Edits to a nanobody against the HTH OST-type domain of Tudor domain-containing protein 7

The target is the HTH OST-type domain of bovine Tudor domain-containing protein 7: MPGDFKEKVAELLVKYSSGLWASALPKTFEDMYKVKLPEDALKNLDLLSDVCTVDYISGNPQKAILYAKL

The starting nanobody, numbered sequentially like the target, is: EVQLVESGGGVVQPGGSLRLSCAASGFSSSLHSSYWYRQAAGIERELIASIFPGNYTYYVDSVKGRFTISRDNSENTMYLQMNSLRAEDTGLYYCARREPHGGHYPGEGREPEEYWGQGTLVTVSS

Folding the sequences together gives this model.
């Protein structure tokens, strides 16, 4: 995986301070950075937990909200 | 209709405590980030505390350890417990709610809806 995509996710989430639905992350990331989000990022959101807060709704990754770490 | 109503402001001496309330009505979902802001005379409105749907909290350094944000899900009410109050805490305190981005329009278009209360005045004075 690209070595800097996690830092880019952290930077992106600062701009979306009220949270971002995980389902919106691929398009939002691609729009901002002009490269695709690695495919594995959404399969296991816990891989992002060192750079963001992941709030699972009903334990379903498709219903997760991502927040910048504060 | 959708409303946020603050209460609990008043006059208190330095070192004292107050508890602010923010009652919400008309919301169809509990998936909002909730915030307290304050505004002193001549200063821009400043975020001081946040509580997110998963109960994560955030505080600016000037209030950490003195203020506690919380909520009561059964009453749709958010609180700010303010302890060890100082003169510089004087101001108009607002609650706000915001929706997460991308829920209605994935990654583009409309800003999430944002809701504000009218404010409640806190005066810390001897």
């Amino acid at each position: 995986m690209p070595g800097d995509f996690k830092e880019k996710v952290a930077e992106l989430l600062v701009k979306y301070s009220s949270g971002l639905w995980a389902s919106a992350l691929p398009k939002t990331f691609e729009d901002m950075y002009k490269v695709k989000l690695p495919e594995d990022a959404l399969k296991n959101l816990d891989l992002l937990s060192d750079v963001c807060t992941v709030d699972y709704i009903s334990g379903n990754p498709q219903k997760a909200i991502l927040y910048a770490k504060l | 209709e959708v409303q946020l109503v603050e209460s609990g402001g008043g006059v208190v001496q330095p070192g004292g405590s107050l508890r602010l309330s923010c009652a919400a009505s008309g919301f169809s979902s509990s998936l909002h980030s909730s915030y307290w802001y304050r505004q002193a005379a001549g200063i821009e409105r400043e975020l001081i505390a946040s509580i997110f749907p998963g109960n994560y909290t955030y505080y600016v350094d000037s209030v950490k350890g003195r203020f506690t944000i919380s909520r009561d899900n059964s009453e749709n009410t958010m609180y700010l417990q303010m302890n060890s109050l100082r003169a510089e805490d004087t101001g108009l305190y607002y609650c706000a709610r915001r929706e997460p981005h991308g829920g209605h329009y994935p990654g583009e278009g409309r800003e999430p809806e944002e809701y504000w209360g009218q404010g409640t005045l806190v005066t810390v004075s001897s």

All structures and binding outcomes here are computed predictions, and none has been checked by experiment.

The first trial is Y58M/G107L/E108W. Binder Y58, in CDR2, rests against target L70, while G107 and E108 in CDR3 have no stable partner. Swap in these edits and the binder is predicted to bind much like the starting design. M58 still meets L70, and W108 lies against target Y16, K27, T28 and D31, hydrogen bonding to the last. Binder S33 loses its bond to the backbone of target S18, which may offset the added surface. The starting sequence remains the working design.

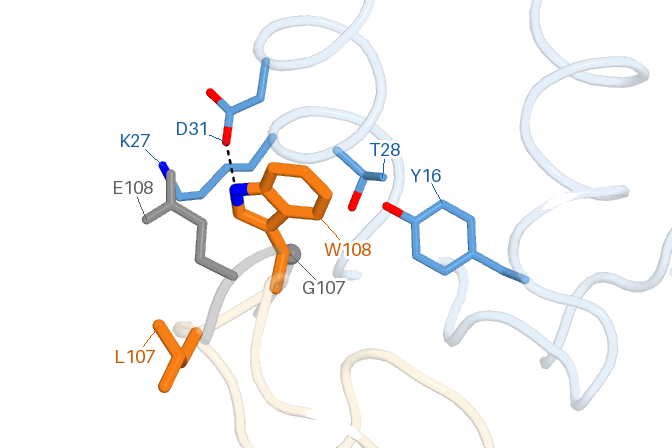
E108W and G107L beside target Y16, K27, T28 and D31, with old side chains gray, new ones orange and target residues blue. Dashes in these pictures mark polar contacts in a single prediction; the discussion ignores those that don't recur across predictions.

The second trial is H101P/G102N/P106E, all in CDR3. H101 touches target Y16, hydrogen bonds to S18 and pairs backbone to backbone with G19 and W21. G102 grazes target L20, W21 and A24, and P106 has no lasting contact. If the binder takes on these edits, its engagement with the target will likely be impaired. No reliable pose emerges, so contacts cannot say which edit is responsible, and the set is dropped.

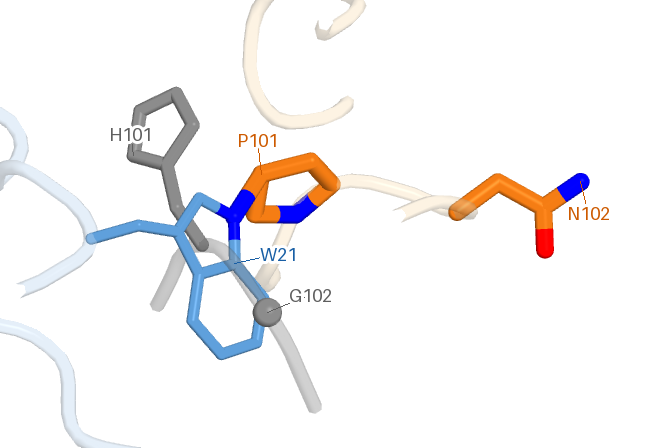
H101P and G102N near target W21, with the old binder laid onto the new pose.

The third trial is L31F/G54S/Y56N. L31 in CDR1 leans on target W21. In CDR2, the G54 backbone bonds to target D55, and binder Y56 sits against target T53. The binder with these edits is predicted to slightly outbind the working design. F31 spans target W21 and I57, and the S54 and N56 side chains both hydrogen bond to target D55. Binder S33 trades its bond to target S18 for contact with Y67. A larger hydrophobic ring and small donors around a carboxylate plausibly both help, and all three edits are carried forward.

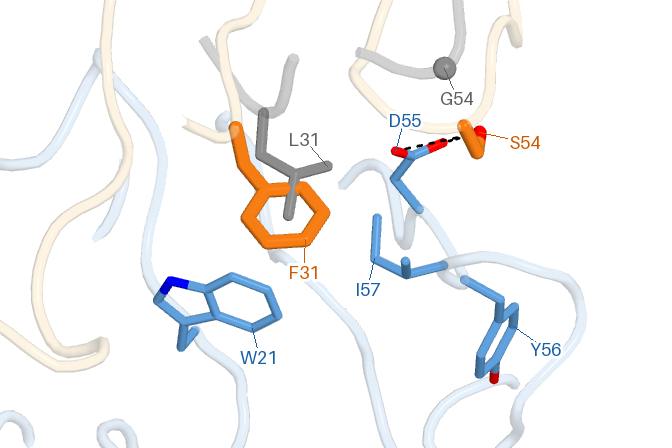
L31F and G54S with target W21, D55, Y56 and I57.

The fourth trial is Y58F/E99T. Y58 contacts target L70, and the backbone of E99 in CDR3 bonds to target S18. This pair, when placed in the working design, favorably shifts predicted binding. F58 keeps the L70 contact, suggesting that the hydroxyl is dispensable, while T99 only brushes S18. Binder E108 now reaches target W21 and forms a salt bridge with K63, so the gain may come indirectly from a resettled CDR3. Both edits are kept.

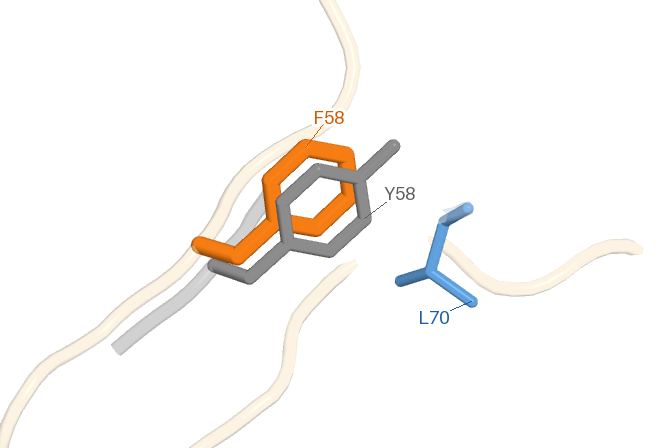
Y58F beside target L70.

The fifth trial is F58Q/H101P/G103V. F58 lies on target L70, H101 touches target Y16 and pairs with the G19 and W21 backbone, and G103 skims target W21. Swap in these edits and the design ends up a stronger binder in the model. Q58 retains L70 and adds hydrogen bonds to target T53 and the A68 backbone, which phenylalanine's ring cannot make. P101 nests against target G19, W21 and I65 and keeps a backbone bond to W21, while V103 stays marginal. Binder Y105 and P106 gain contact with target K27 and Y16, respectively.

The added bonds and proline's fit against a hydrophobic patch may both contribute. H101P also appears in the second trial, so that loss probably reflects its companions or the earlier background. All three edits join the working design.

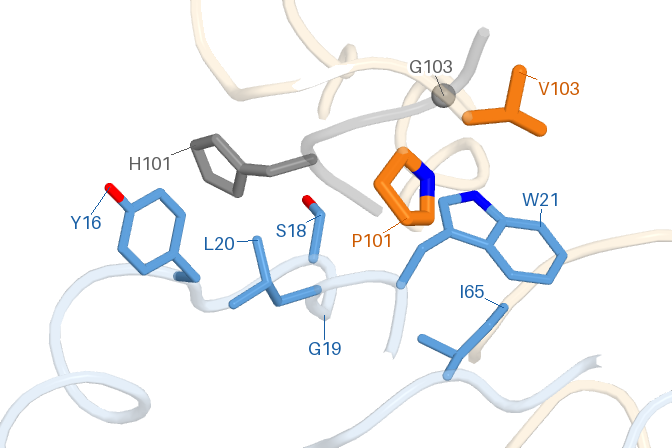
H101P and G103V with target Y16, S18, G19, L20, W21 and I65.

The sixth trial is P53W/R98S/V103L. P53 in CDR2 sits on target Y67, R98 in CDR3 lies along target S17 and S18, and V103 grazes target W21 and S23. If the binder takes on these edits, its engagement is expected to be severely impaired. W53 reaches target I57 and S58 and bonds through its backbone to D55, and S98 bonds to target S18. However, binder F31 leaves target I57, N56 releases target D55, and S54 loses the backbone of target Y56. The bulky indole may disturb this network, though removing the arginine could matter as much. The edits are discarded.

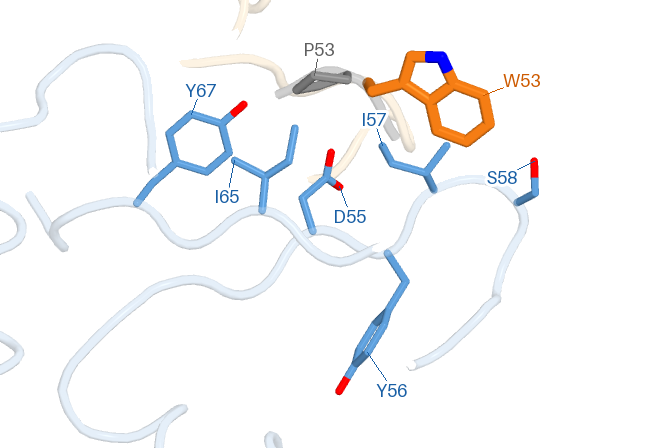
P53W with target D55, Y56, I57, S58, I65 and Y67.

The seventh trial is P53I/G102N. P53 contacts target Y67, and the G102 backbone bonds to target W21. The binder with this pair is predicted to underperform the working design. I53 touches target I57 and makes a backbone bond to D55, but the binder's S54 and N56 side chains both lose their bonds to that aspartate. N102 has no stable contact. Since G102N is also part of the second trial's loss, the loop may need glycine's conformational freedom here. Neither edit is kept.

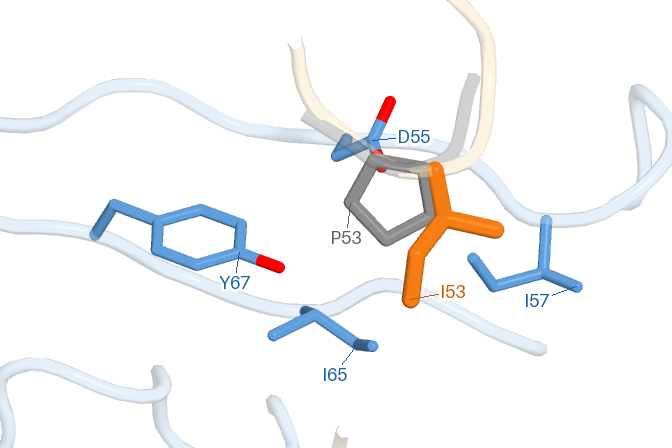
P53I with target D55, I57, I65 and Y67.

The eighth trial is P53I/V103L/Y105N. P53 meets target Y67, V103 skims target W21 and S23, and Y105 in CDR3 rests on the target helix at A24 and K27. These edits, when placed in the working design, leave predicted binding about where it was. I53 repeats its previous contacts, L103 settles on target W21, and N105 keeps target K27. Binder S54 loses its side-chain bond to target D55, while N56 gains one to the backbone of target V54. P53I is tolerated here, which casts more suspicion on G102N in the seventh trial. The working design stays.

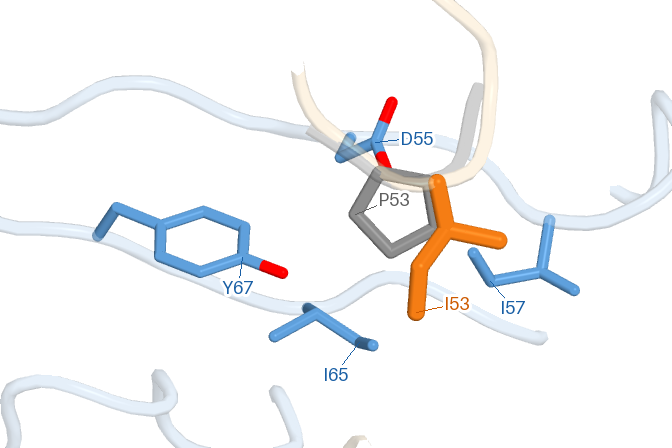
P53I in this variant, beside target D55, I57, I65 and Y67.

The ninth trial is P53H/Y105W, replacing the proline on target Y67 and the tyrosine on target A24 and K27. Swap in this pair and the binder is modelled to bind about as well as the working design. H53 meets target D55, I57 and S58, and W105 moves to target S23, Q62 and K63. Binder H32 picks up target W21, I57 and I65, but F31 loses I57 and P101 loses its bond to W21. Gains and losses appear to cancel, and the pair is not adopted.

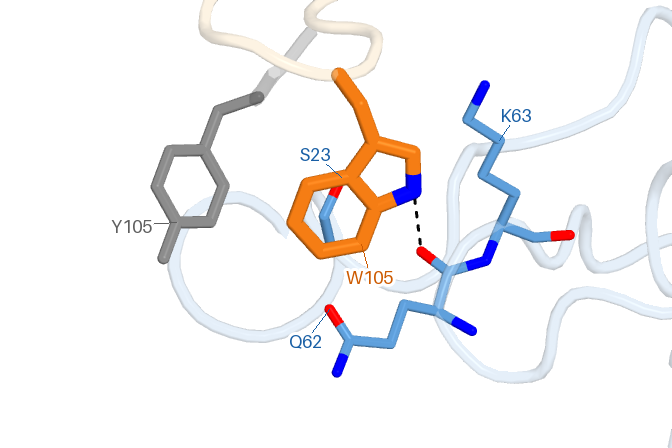
Y105W with target S23, Q62 and K63, the old binder overlaid on the new pose.

The tenth trial is S54R/P101Y/V103L. S54 bonds to target D55 and the target Y56 backbone, P101 fits against target G19, W21 and I65, and V103 brushes target W21 and S23. If the binder takes on these edits, its engagement is predicted to be impaired. R54 lies along target D55 and I57, keeping the backbone bond but forming no salt bridge in place of serine's other bonds. Y101 pairs with the target backbone much as histidine did, L103 remains peripheral, and binder Y105 and P106 lose target K27 and Y16. Compact residues may suit 54 and 101 better, though neither is tested alone. The edits are dropped.

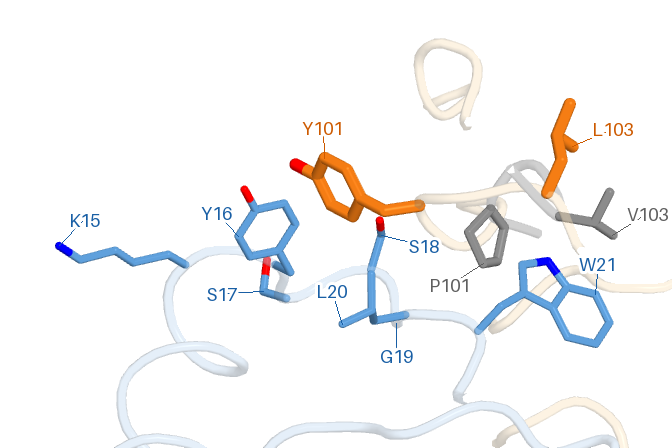
P101Y and V103L with the target stretch from K15 to W21.

The eleventh trial is S29F/V103L/Y105N. S29 in CDR1 has no regular partner, V103 grazes target W21 and S23, and Y105 lies on target A24 and K27. The binder with these edits is predicted to fall far short of the working design, and it has no trustworthy pose. V103L and Y105N are tolerated alongside P53I in the eighth trial, so S29F is the likelier cause, although no contact explains why. Nothing is carried forward.

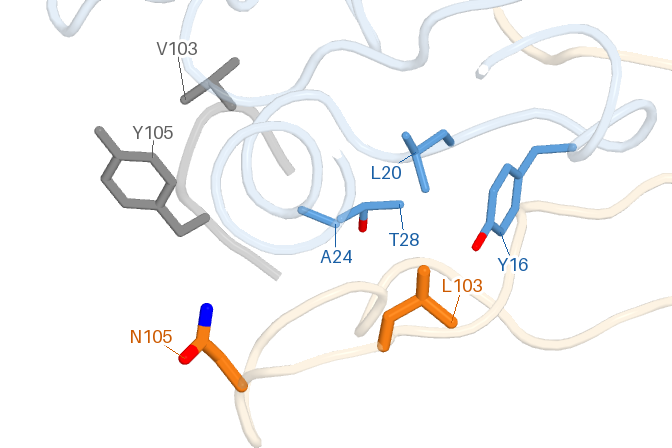
V103L and Y105N with target Y16, L20, A24 and T28, the old binder overlaid on the new pose.

The twelfth trial is S33K/N56R/Q58W. S33 in CDR1 touches target Y67, N56 bonds to target D55, and Q58 bonds to target T53 and A68 while resting on L70. These edits, when placed in the working design, shift predicted binding sharply for the worse. K33 still meets Y67, but R56 only skims target T53 and D55, and W58 keeps L70 without either hydrogen bond. Binder framework residue L47 also loses L70. Larger side chains seem unable to replace well-placed amides here, even with a complementary charge, and the set is rejected.

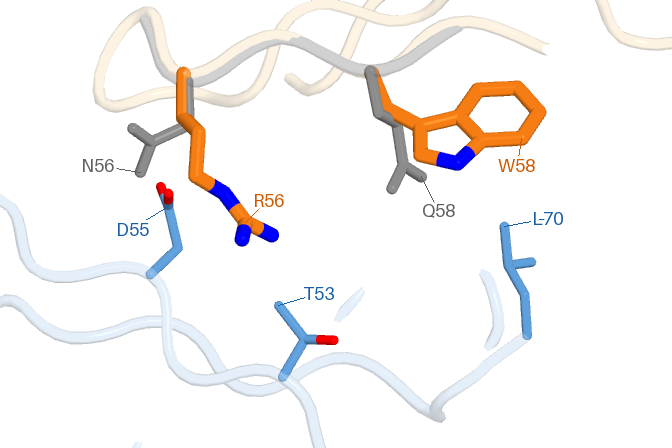
Q58W and N56R with target T53, D55 and L70, the old binder laid onto the new pose.

The thirteenth trial is N56Y/Q58K/Y105D. N56 bonds to target D55, Q58 engages target T53, A68 and L70, and Y105 covers target A24 and K27. Swap in these edits and the design is expected to end up a far weaker binder. The pose is too uncertain to read contacts from. Removing both CDR2 amides is a plausible cause, as in the previous trial, but the new charge at 105 cannot be excluded. The working design is unchanged.

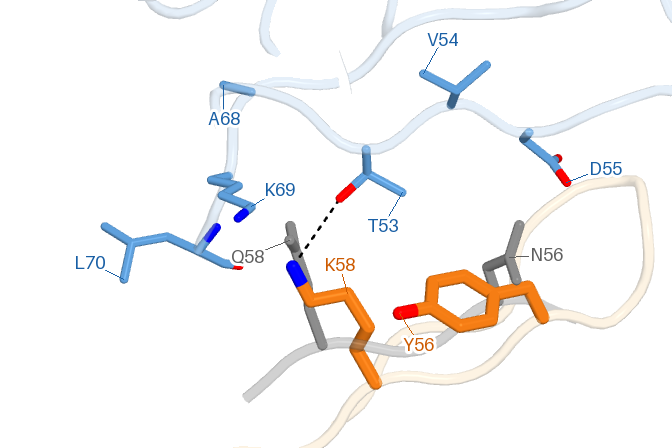
Q58K and N56Y with target T53, V54, D55, A68, K69 and L70.

The fourteenth trial is F52Y/N56T. F52 in CDR2 lies across target T53, D55 and Y67, and N56 bonds to target D55. If the binder takes on this pair, its predicted engagement is roughly preserved. Y52 covers the same residues and T56 still bonds to D55, so both look like conservative replacements. Binder Q58 gains contacts with target T53 and L70, while S54 loses its side-chain bond to target D55. The pair is not kept.

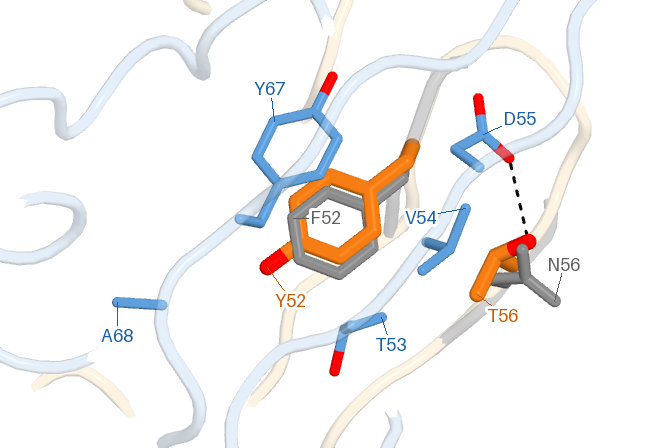
F52Y and N56T with target T53, V54, D55, Y67 and A68.

The best design overall is the one from the fifth trial, carrying L31F/G54S/Y56N/Y58Q/E99T/H101P/G103V. It is predicted to bind far better than the start, with moderate confidence in the modelled interface.

Its sequence is: EVQLVESGGGVVQPGGSLRLSCAASGFSSSFHSSYWYRQAAGIERELIASIFPSNNTQYVDSVKGRFTISRDNSENTMYLQMNSLRAEDTGLYYCARRTPPGVHYPGEGREPEEYWGQGTLVTVSS

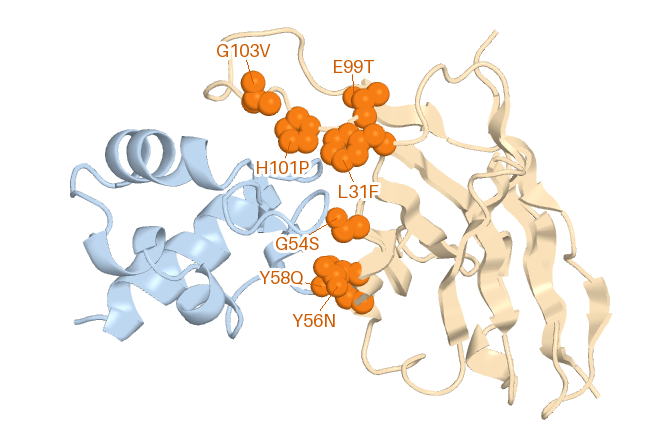
The final complex, with the target pale blue, the binder pale orange and side chains that differ from the start as orange spheres.

The predictions favor a CDR2 that offers target D55 small hydrogen-bond donors: serine at binder position 54 and asparagine or threonine at 56. Beside them, they favor phenylalanine or tyrosine at 52 against target Y67, and glutamine at 58, which touches target L70 while bonding to T53 and A68. The target's hydrophobic patch of W21, I57 and I65 is best served by phenylalanine at binder position 31 and proline at 101, followed by glycine at 102. Binder positions 53, 103 and 105 accept some variation without further gain.

Predicted binding falls in variants that put arginine at 54 or 56, replace both amides at 56 and 58 with larger residues, or include G102N, S29F or P53W together with R98S. Because every trial combines edits, these preferences are inferences. Taken together, they favor preserving the CDR2 hydrogen bonds and the close fit around target W21 over adding bulk to reach more surface.